Recognition of a fungal Sm domain by a designed minibinder

The target was an Sm domain-containing protein from Agaricomycetes. Its binding site was broad, taking in the N-terminal helix, the edges and surfaces of several strands, and the loops between them.

Target sequence: MDSTAHVAPEEAFEFLKSTLRLTYRITIQDGRIFLGNFACIDKQKNMILSNTYEYRANEPKGRYVGLIMIPWRWVVKAEVQSVI

Starting minibinder, 93 residues: MKWIEIDLEELEFIAELLWEKIKKINPDKLKKIFKKHKLKKASLSSLEQYEAAFKKYEKKGPAYFDPDYDKENKKLKVLAKFLIALQAELKES

None of these binders was made or assayed; all structures and outcomes were computed.

Below, residues belong to the binder unless identified as the target's. In the starting complex, a short strand around W3 and I4 paired with the target's last strand, and the first helix lay against target F13, F15, L16 and I41. The third helix and the loop after it gathered around target L67 and M69, while the fourth helix ran past target C40, L20 and R21. Each mutant was built on the current lead, initially the starting design, and compared with it.

I4L/L8Y left predicted affinity about the same. L4 kept the backbone hydrogen bond to target V80 and the packing against target S82, as expected of a conservative exchange in a paired strand. In the first helix, L8 had touched target W72, V75 and V76, whereas Y8 met only the tryptophan. Neither substitution was kept.

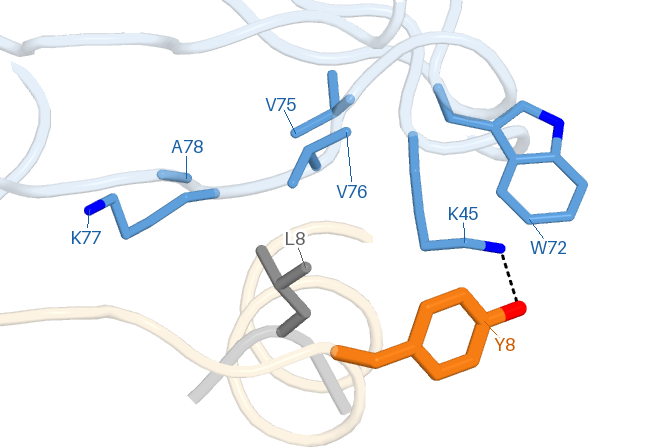
L8Y near target W72, V75 and V76, with the old side chain gray, the new one orange and target residues blue. In every panel, a dashed line is a polar contact in that particular model; a bond that most other predictions lack is treated as absent in the text.

E51W/L83Y was computed to be neutral and was set aside. In the third helix, W51 added target Q44 to the glutamate's contact with target K43. In the fourth, Y83 lay against target C40 and D42 just as leucine had. The larger rings thus found little new surface.

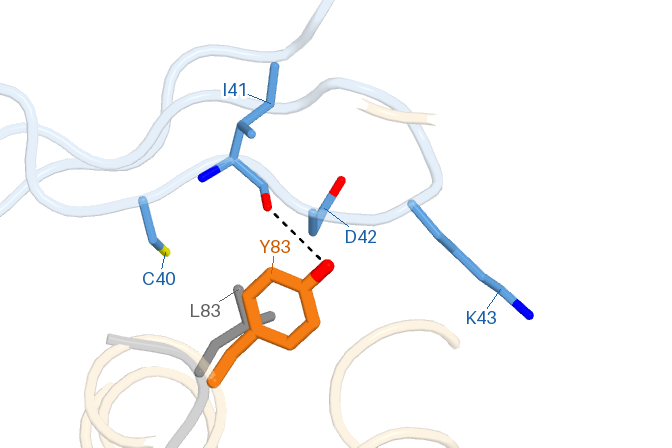
L83Y beside target C40, I41, D42 and K43.

With E10V/Q87Y, predicted affinity hardly moved, and the current lead stood. V10 grazed the target's N-terminal region, where glutamate had no lasting partner. In the fourth helix, Y87 stayed on target C40 and reached target L16 and L20, but gave up the glutamine's hydrogen bond to the backbone of target I41. New packing may have offset the lost bond.

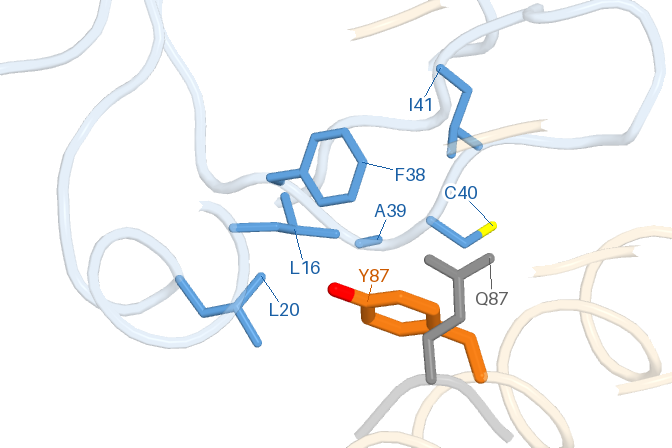
Q87Y among target L16, L20, C40 and I41.

E5A/Q87E gave no appreciable predicted change and was not retained. Alanine removed most of the strand residue's packing against target K77 and E79. E87, close to glutamine in shape, preserved both the contact with target C40 and the bond to the backbone of target I41.

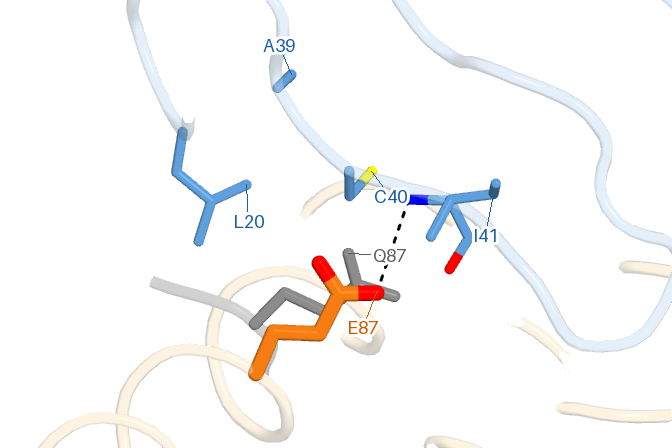
Q87E with target L20, A39, C40 and I41.

L18Y/K23E/L83N brought a predicted gain. In the first helix, Y18 kept the leucine's contacts with target F13 and L16 and extended to target I41. K23 had made no stable contact, but E23 formed a salt bridge with target K43, and nearby E16 gained another with target K45. N83 only brushed target C40 and D42, against which leucine had rested. Wider hydrophobic coverage and complementary charge were plausible causes, although no substitution was isolated. All three passed into the current lead.

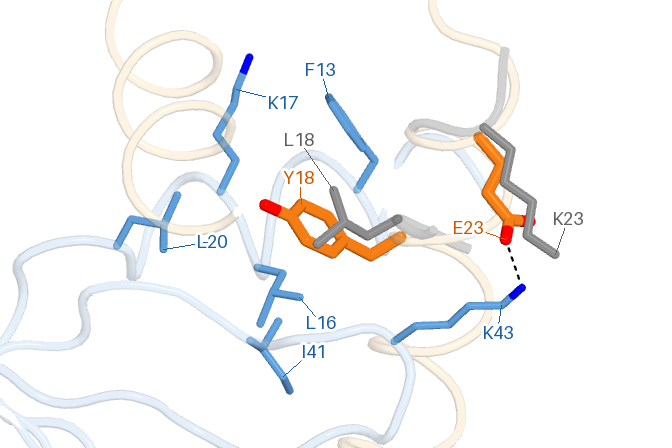
L18Y and K23E with target F13, L16, I41 and K43.

Y18Q/E51L/L90A produced a large predicted loss. Q18 no longer engaged target F13, L16 or I41, and A90 lost the leucine's faint contact with target K17, while L51 settled against target D42 and Q44. The likeliest cost was replacing an aromatic ring with a flexible amide opposite a nonpolar patch.

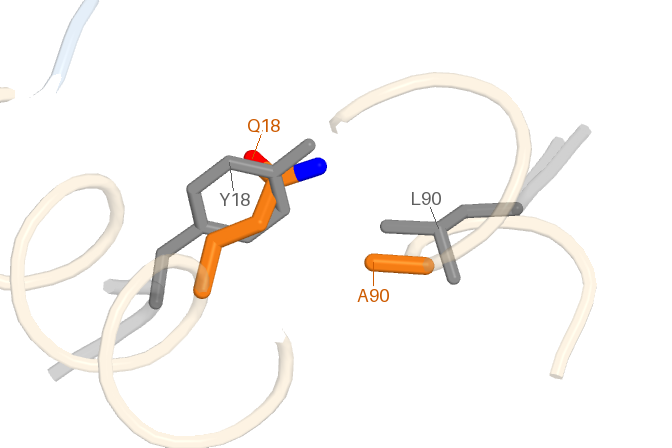
Y18Q and L90A, with the old binder superposed on the new pose and no target residue near enough to be drawn.

For W3N/K21F, predicted affinity was lower. W3 had spread across target T23, Y24, R25, L35 and E79 through Q81; the small, polar asparagine reached only target E79. F21 stayed against target F13 but could not reproduce the lysine's salt bridge with target E10. Either loss could have contributed.

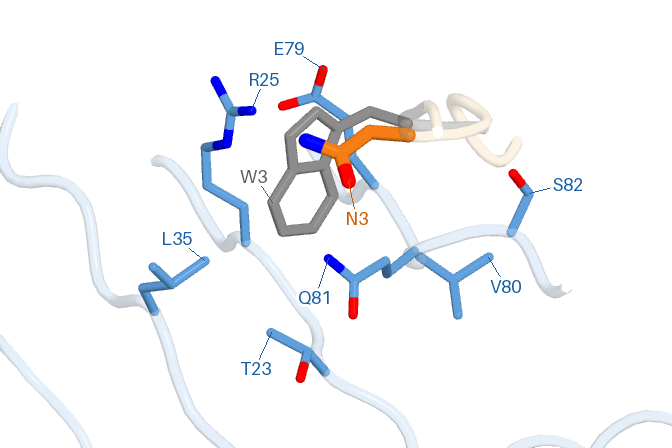
W3N facing target T23, R25, L35, E79 and Q81.

Y18H/E92I was computed to be unfavorable. The smaller histidine ring still met target F13 and L16 but fell short of target I41. At the end of the fourth helix, isoleucine abolished the salt bridge between E92 and target R21 and made no lasting contact in return. The two effects could not be separated.

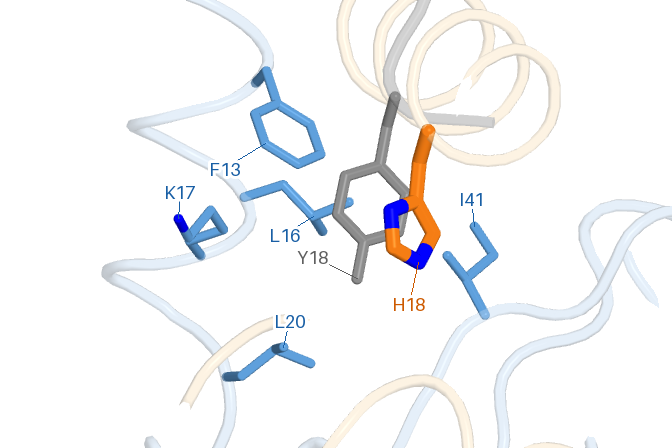
Y18H near target F13, L16 and I41.

With W3Y/D66N, predicted affinity increased. Y3 covered nearly the same strand surface as tryptophan, missing only target Y24, which suggested that one aromatic ring sufficed where asparagine had been too small. In the loop, N66 skimmed target V65 and L67 as aspartate had, now without a charge. Elsewhere, Q87 gained contact with target L20. These modest differences did not clearly explain the gain. Both substitutions joined the current lead.

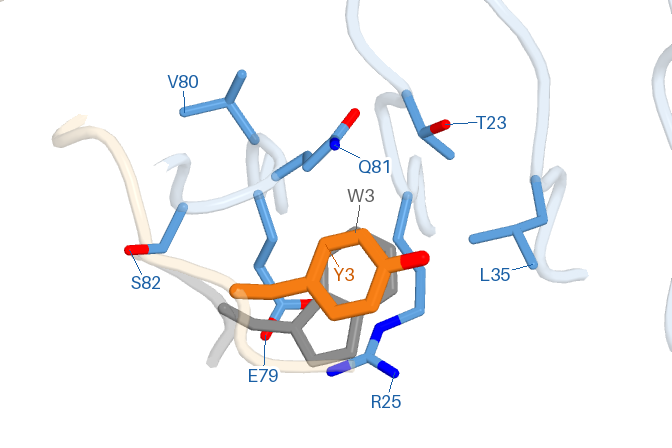
W3Y facing target T23, R25, L35, E79 and Q81.

I6V/I14F/A63D sharply decreased predicted affinity. Just after the binder's strand, V6 kept its backbone bond to target A78 but lost target F15. F14 left the isoleucine's partners, target A12 and F15, for a patch including target F13, L16 and I41. In the loop, A63 had nestled against target M69 and shared a backbone hydrogen bond with it; D63 exchanged both for a salt bridge with target R32. The new contacts apparently did not compensate for the old.

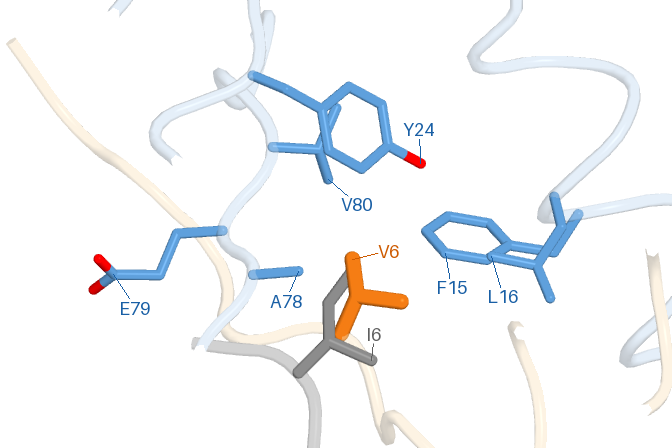
I6V among target F15, Y24, A78 and V80.

S46K/K91M resulted in a predicted loss. Position 46 stayed clear of the target with either residue, so suspicion fell on position 91. There, lysine had hydrogen bonded to the backbone of target K17, S18 and L20, at the end of the target's helix, where exposed carbonyls typically suit a positive donor. Methionine lay against target L16, K17 and L20, but its side chain could donate no such bonds.

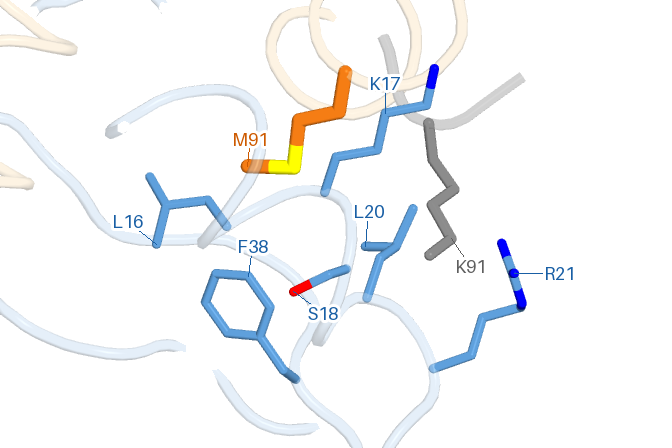
K91M beside target L16, K17, S18, L20 and R21.

Y18A/K31E/F65Y was computed to be strongly unfavorable. A18 retained only target F13 from the tyrosine's patch, consistent with a need for bulk there. Y65 kept its backbone bond and packing with target L67, but lost the phenylalanine's contacts with target I68 and M69. Position 31 lay outside the interface before and after.

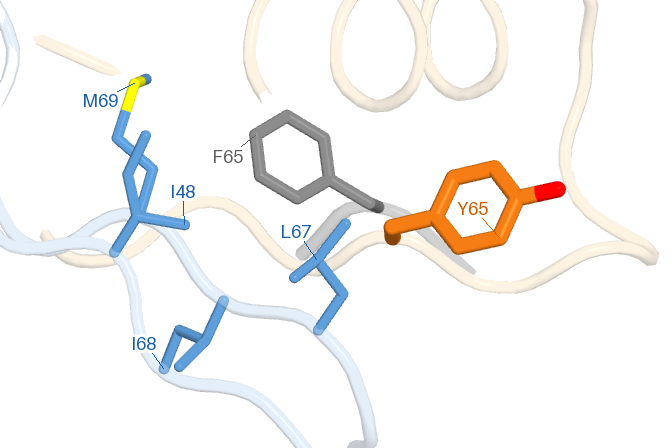
F65Y with target I48, L67, I68 and M69.

For F54S/A80H/E92S, predicted affinity was much lower. From the third helix, F54 had covered target N46, M69 and P71, a surface that serine could scarcely reach. S92 lost the salt bridge to target R21. H80 gained a contact with target L67 while I84 lost its own, so the larger residue may merely have displaced a neighbor.

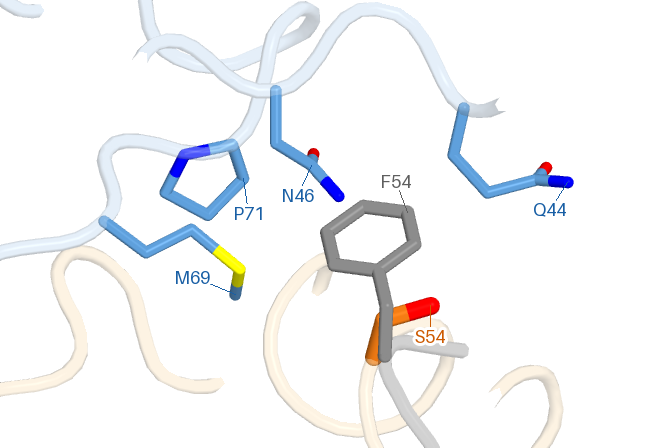
F54S opposite target Q44, N46, M69 and P71.

I6V/A63D gave a large predicted loss, showing that this pair was costly even without I14F. V6 kept the isoleucine's partners this time, including target F15. D63 again lost the backbone bond and packing with target M69, and now sat near the like charge of target D30. The binder also shifted on the target, possibly because the loop could not accommodate a carboxylate in its former position.

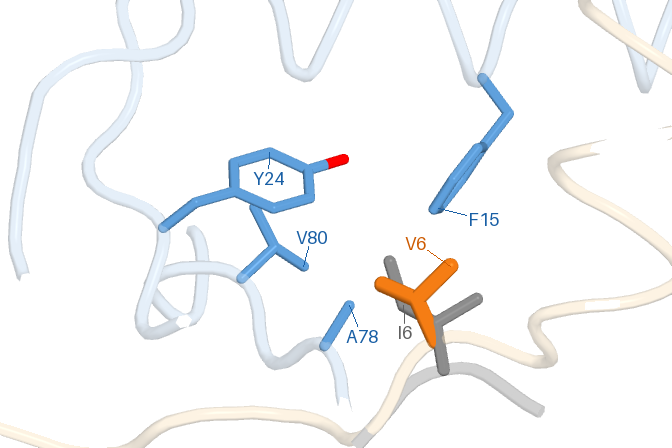
I6V with target F15, Y24, A78 and V80.

With F54Y/A63D, predicted affinity decreased steeply. Y54 held target M69 and P71 but not target N46. D63 only grazed target R32, and both it and Y57 lost contact with target M69. Every mutant carrying D63 had lost the same backbone bond, which implicated the aspartate, although it was never examined alone.

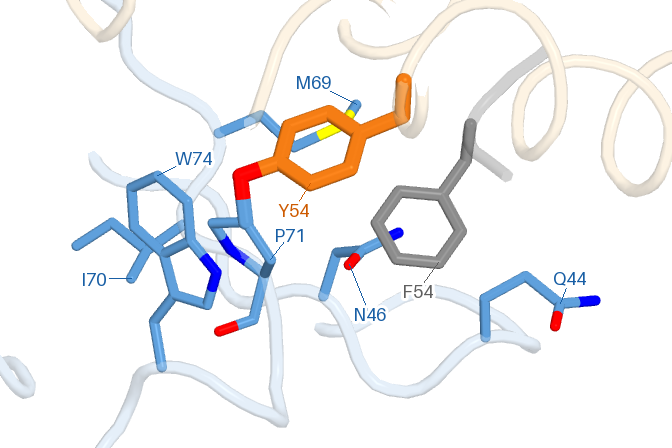
F54Y near target N46, M69, P71 and W74.

I6V/G61H was computed to be highly unfavorable. V6 retained target F15, Y24 and V80 and the backbone bond to target A78. In the loop, glycine had lightly touched target P71 and W74, and histidine brushed only the latter. Although E5, L8 and L17 lost some packing, the contacts did not account for so large an effect. Valine may have filled its pocket less well, or the loop may have needed the backbone freedom of glycine.

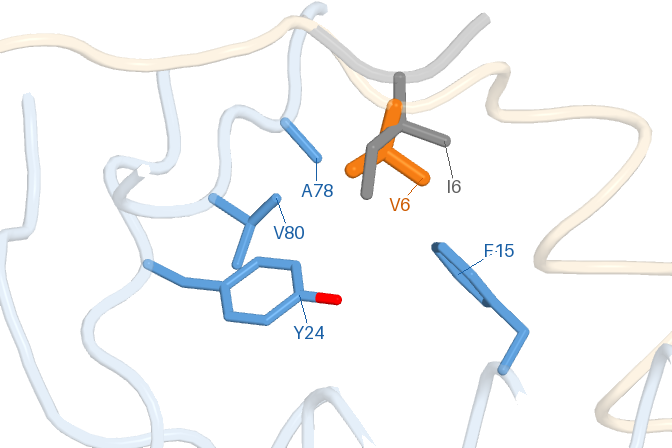
I6V against target F15, Y24, A78 and V80.

F13K/K91M led to a large predicted loss. In the first helix, F13 had rested on target T4 and V7, whereas lysine found no stable partner. M91 made a backbone hydrogen bond with target K17, but the bonds to target S18 and L20 were gone. The loss exceeded that of S46K/K91M, suggesting that nonpolar packing at the target's N terminus also mattered.

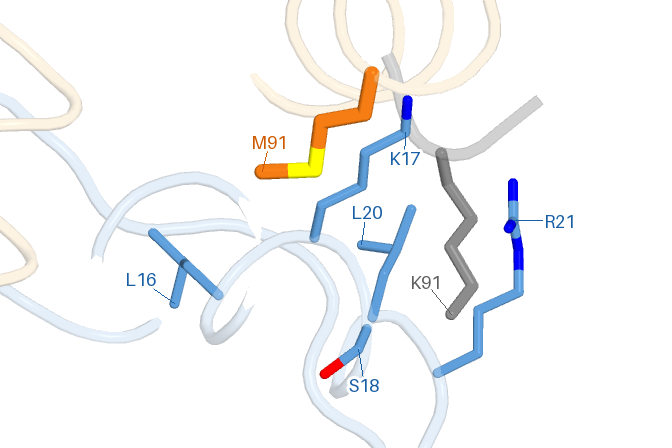
K91M with target K17, S18, L20 and R21.

For E9Q/Y69A, predicted affinity was far lower. Q9 gave up only a glancing contact with target T4. In the loop, A69 lost both the tyrosine's hydrogen bond to the backbone of target Y64 and its packing against target V65. P62 also parted from target I28 and F34, so the tyrosine may have helped to seat the whole loop.

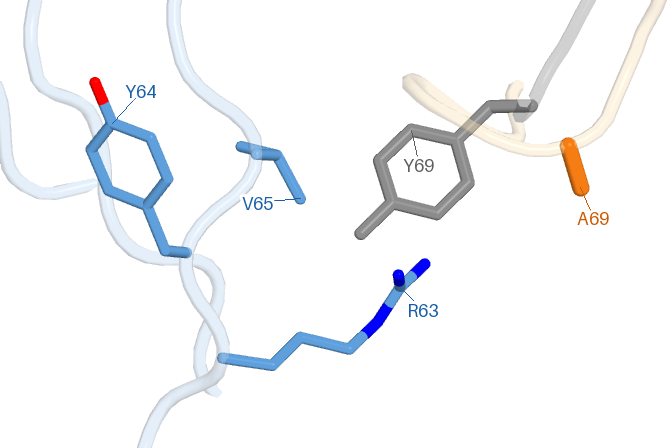
Y69A beside target R63, Y64 and V65.

K21E/L90E decreased predicted affinity. E21 lay against target F13 as lysine had, and E90 made a backbone hydrogen bond with target K17, which leucine had only skimmed. Q87 lost target L20, but the contacts otherwise offered little explanation. Repulsion between E21 and target E10, a partner of K21 in an earlier lead, was one possibility.

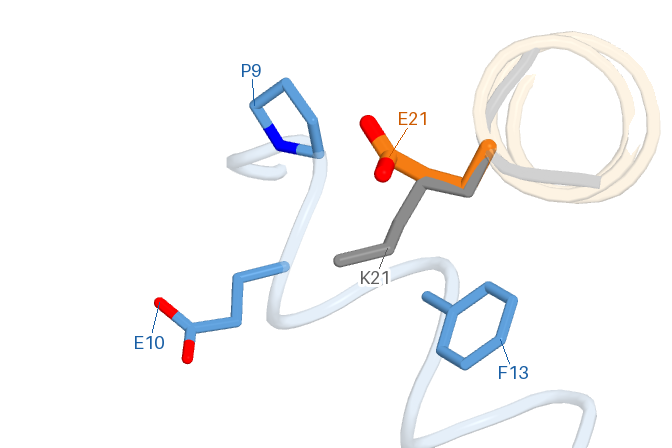
K21E near target P9, E10 and F13.

The best design overall was the W3Y/D66N mutant, which differed from the start by W3Y/L18Y/K23E/D66N/L83N. Its predicted affinity was much higher than that of the starting design, and its interface was modelled with confidence.

Final sequence: MKYIEIDLEELEFIAELYWEKIEKINPDKLKKIFKKHKLKKASLSSLEQYEAAFKKYEKKGPAYFNPDYDKENKKLKVLAKFNIALQAELKES

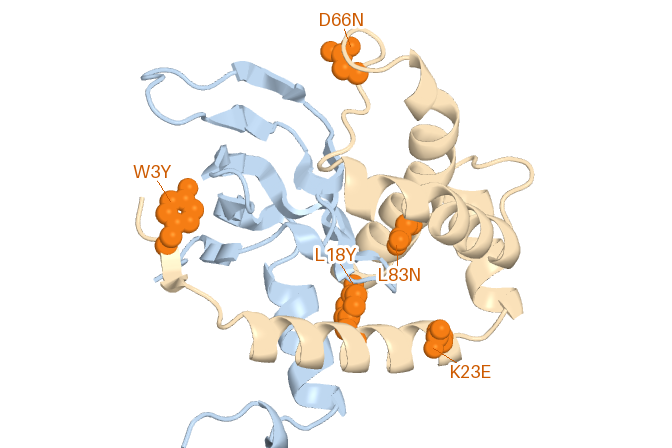
The final complex, with the target pale blue, the binder pale orange and the side chains that differ from the start as orange spheres.

Because substitutions always came in groups, preferences at single positions remained inferences. The predictions favored a binder that paired its backbone with two stretches of the target: K2, I4 and I6 with target S82, V80 and A78, and A63 and F65 with target M69 and L67. Around these, they favored aromatic side chains on broad surfaces: tyrosine at 3 across the target's strands, tyrosine at 18 spanning target F13, L16 and I41, phenylalanine at 13 on the target's N terminus, phenylalanines at 54 and 65 around target M69, and tyrosine at 69 by target V65. The preferred polar partners were glutamates at 16, 23 and 92, facing target K45, K43 and R21, and lysine at 91, at the end of the target's helix.

Positions 4, 5, 8, 10, 51, 83 and 87 tolerated some change. The predictions argued against small polar or truncated replacements for the aromatic anchors, aspartate at 63, and removal of the charges at 91 and 92. With less certainty, they also favored keeping isoleucine at 6, lysine at 21 and glycine at 61.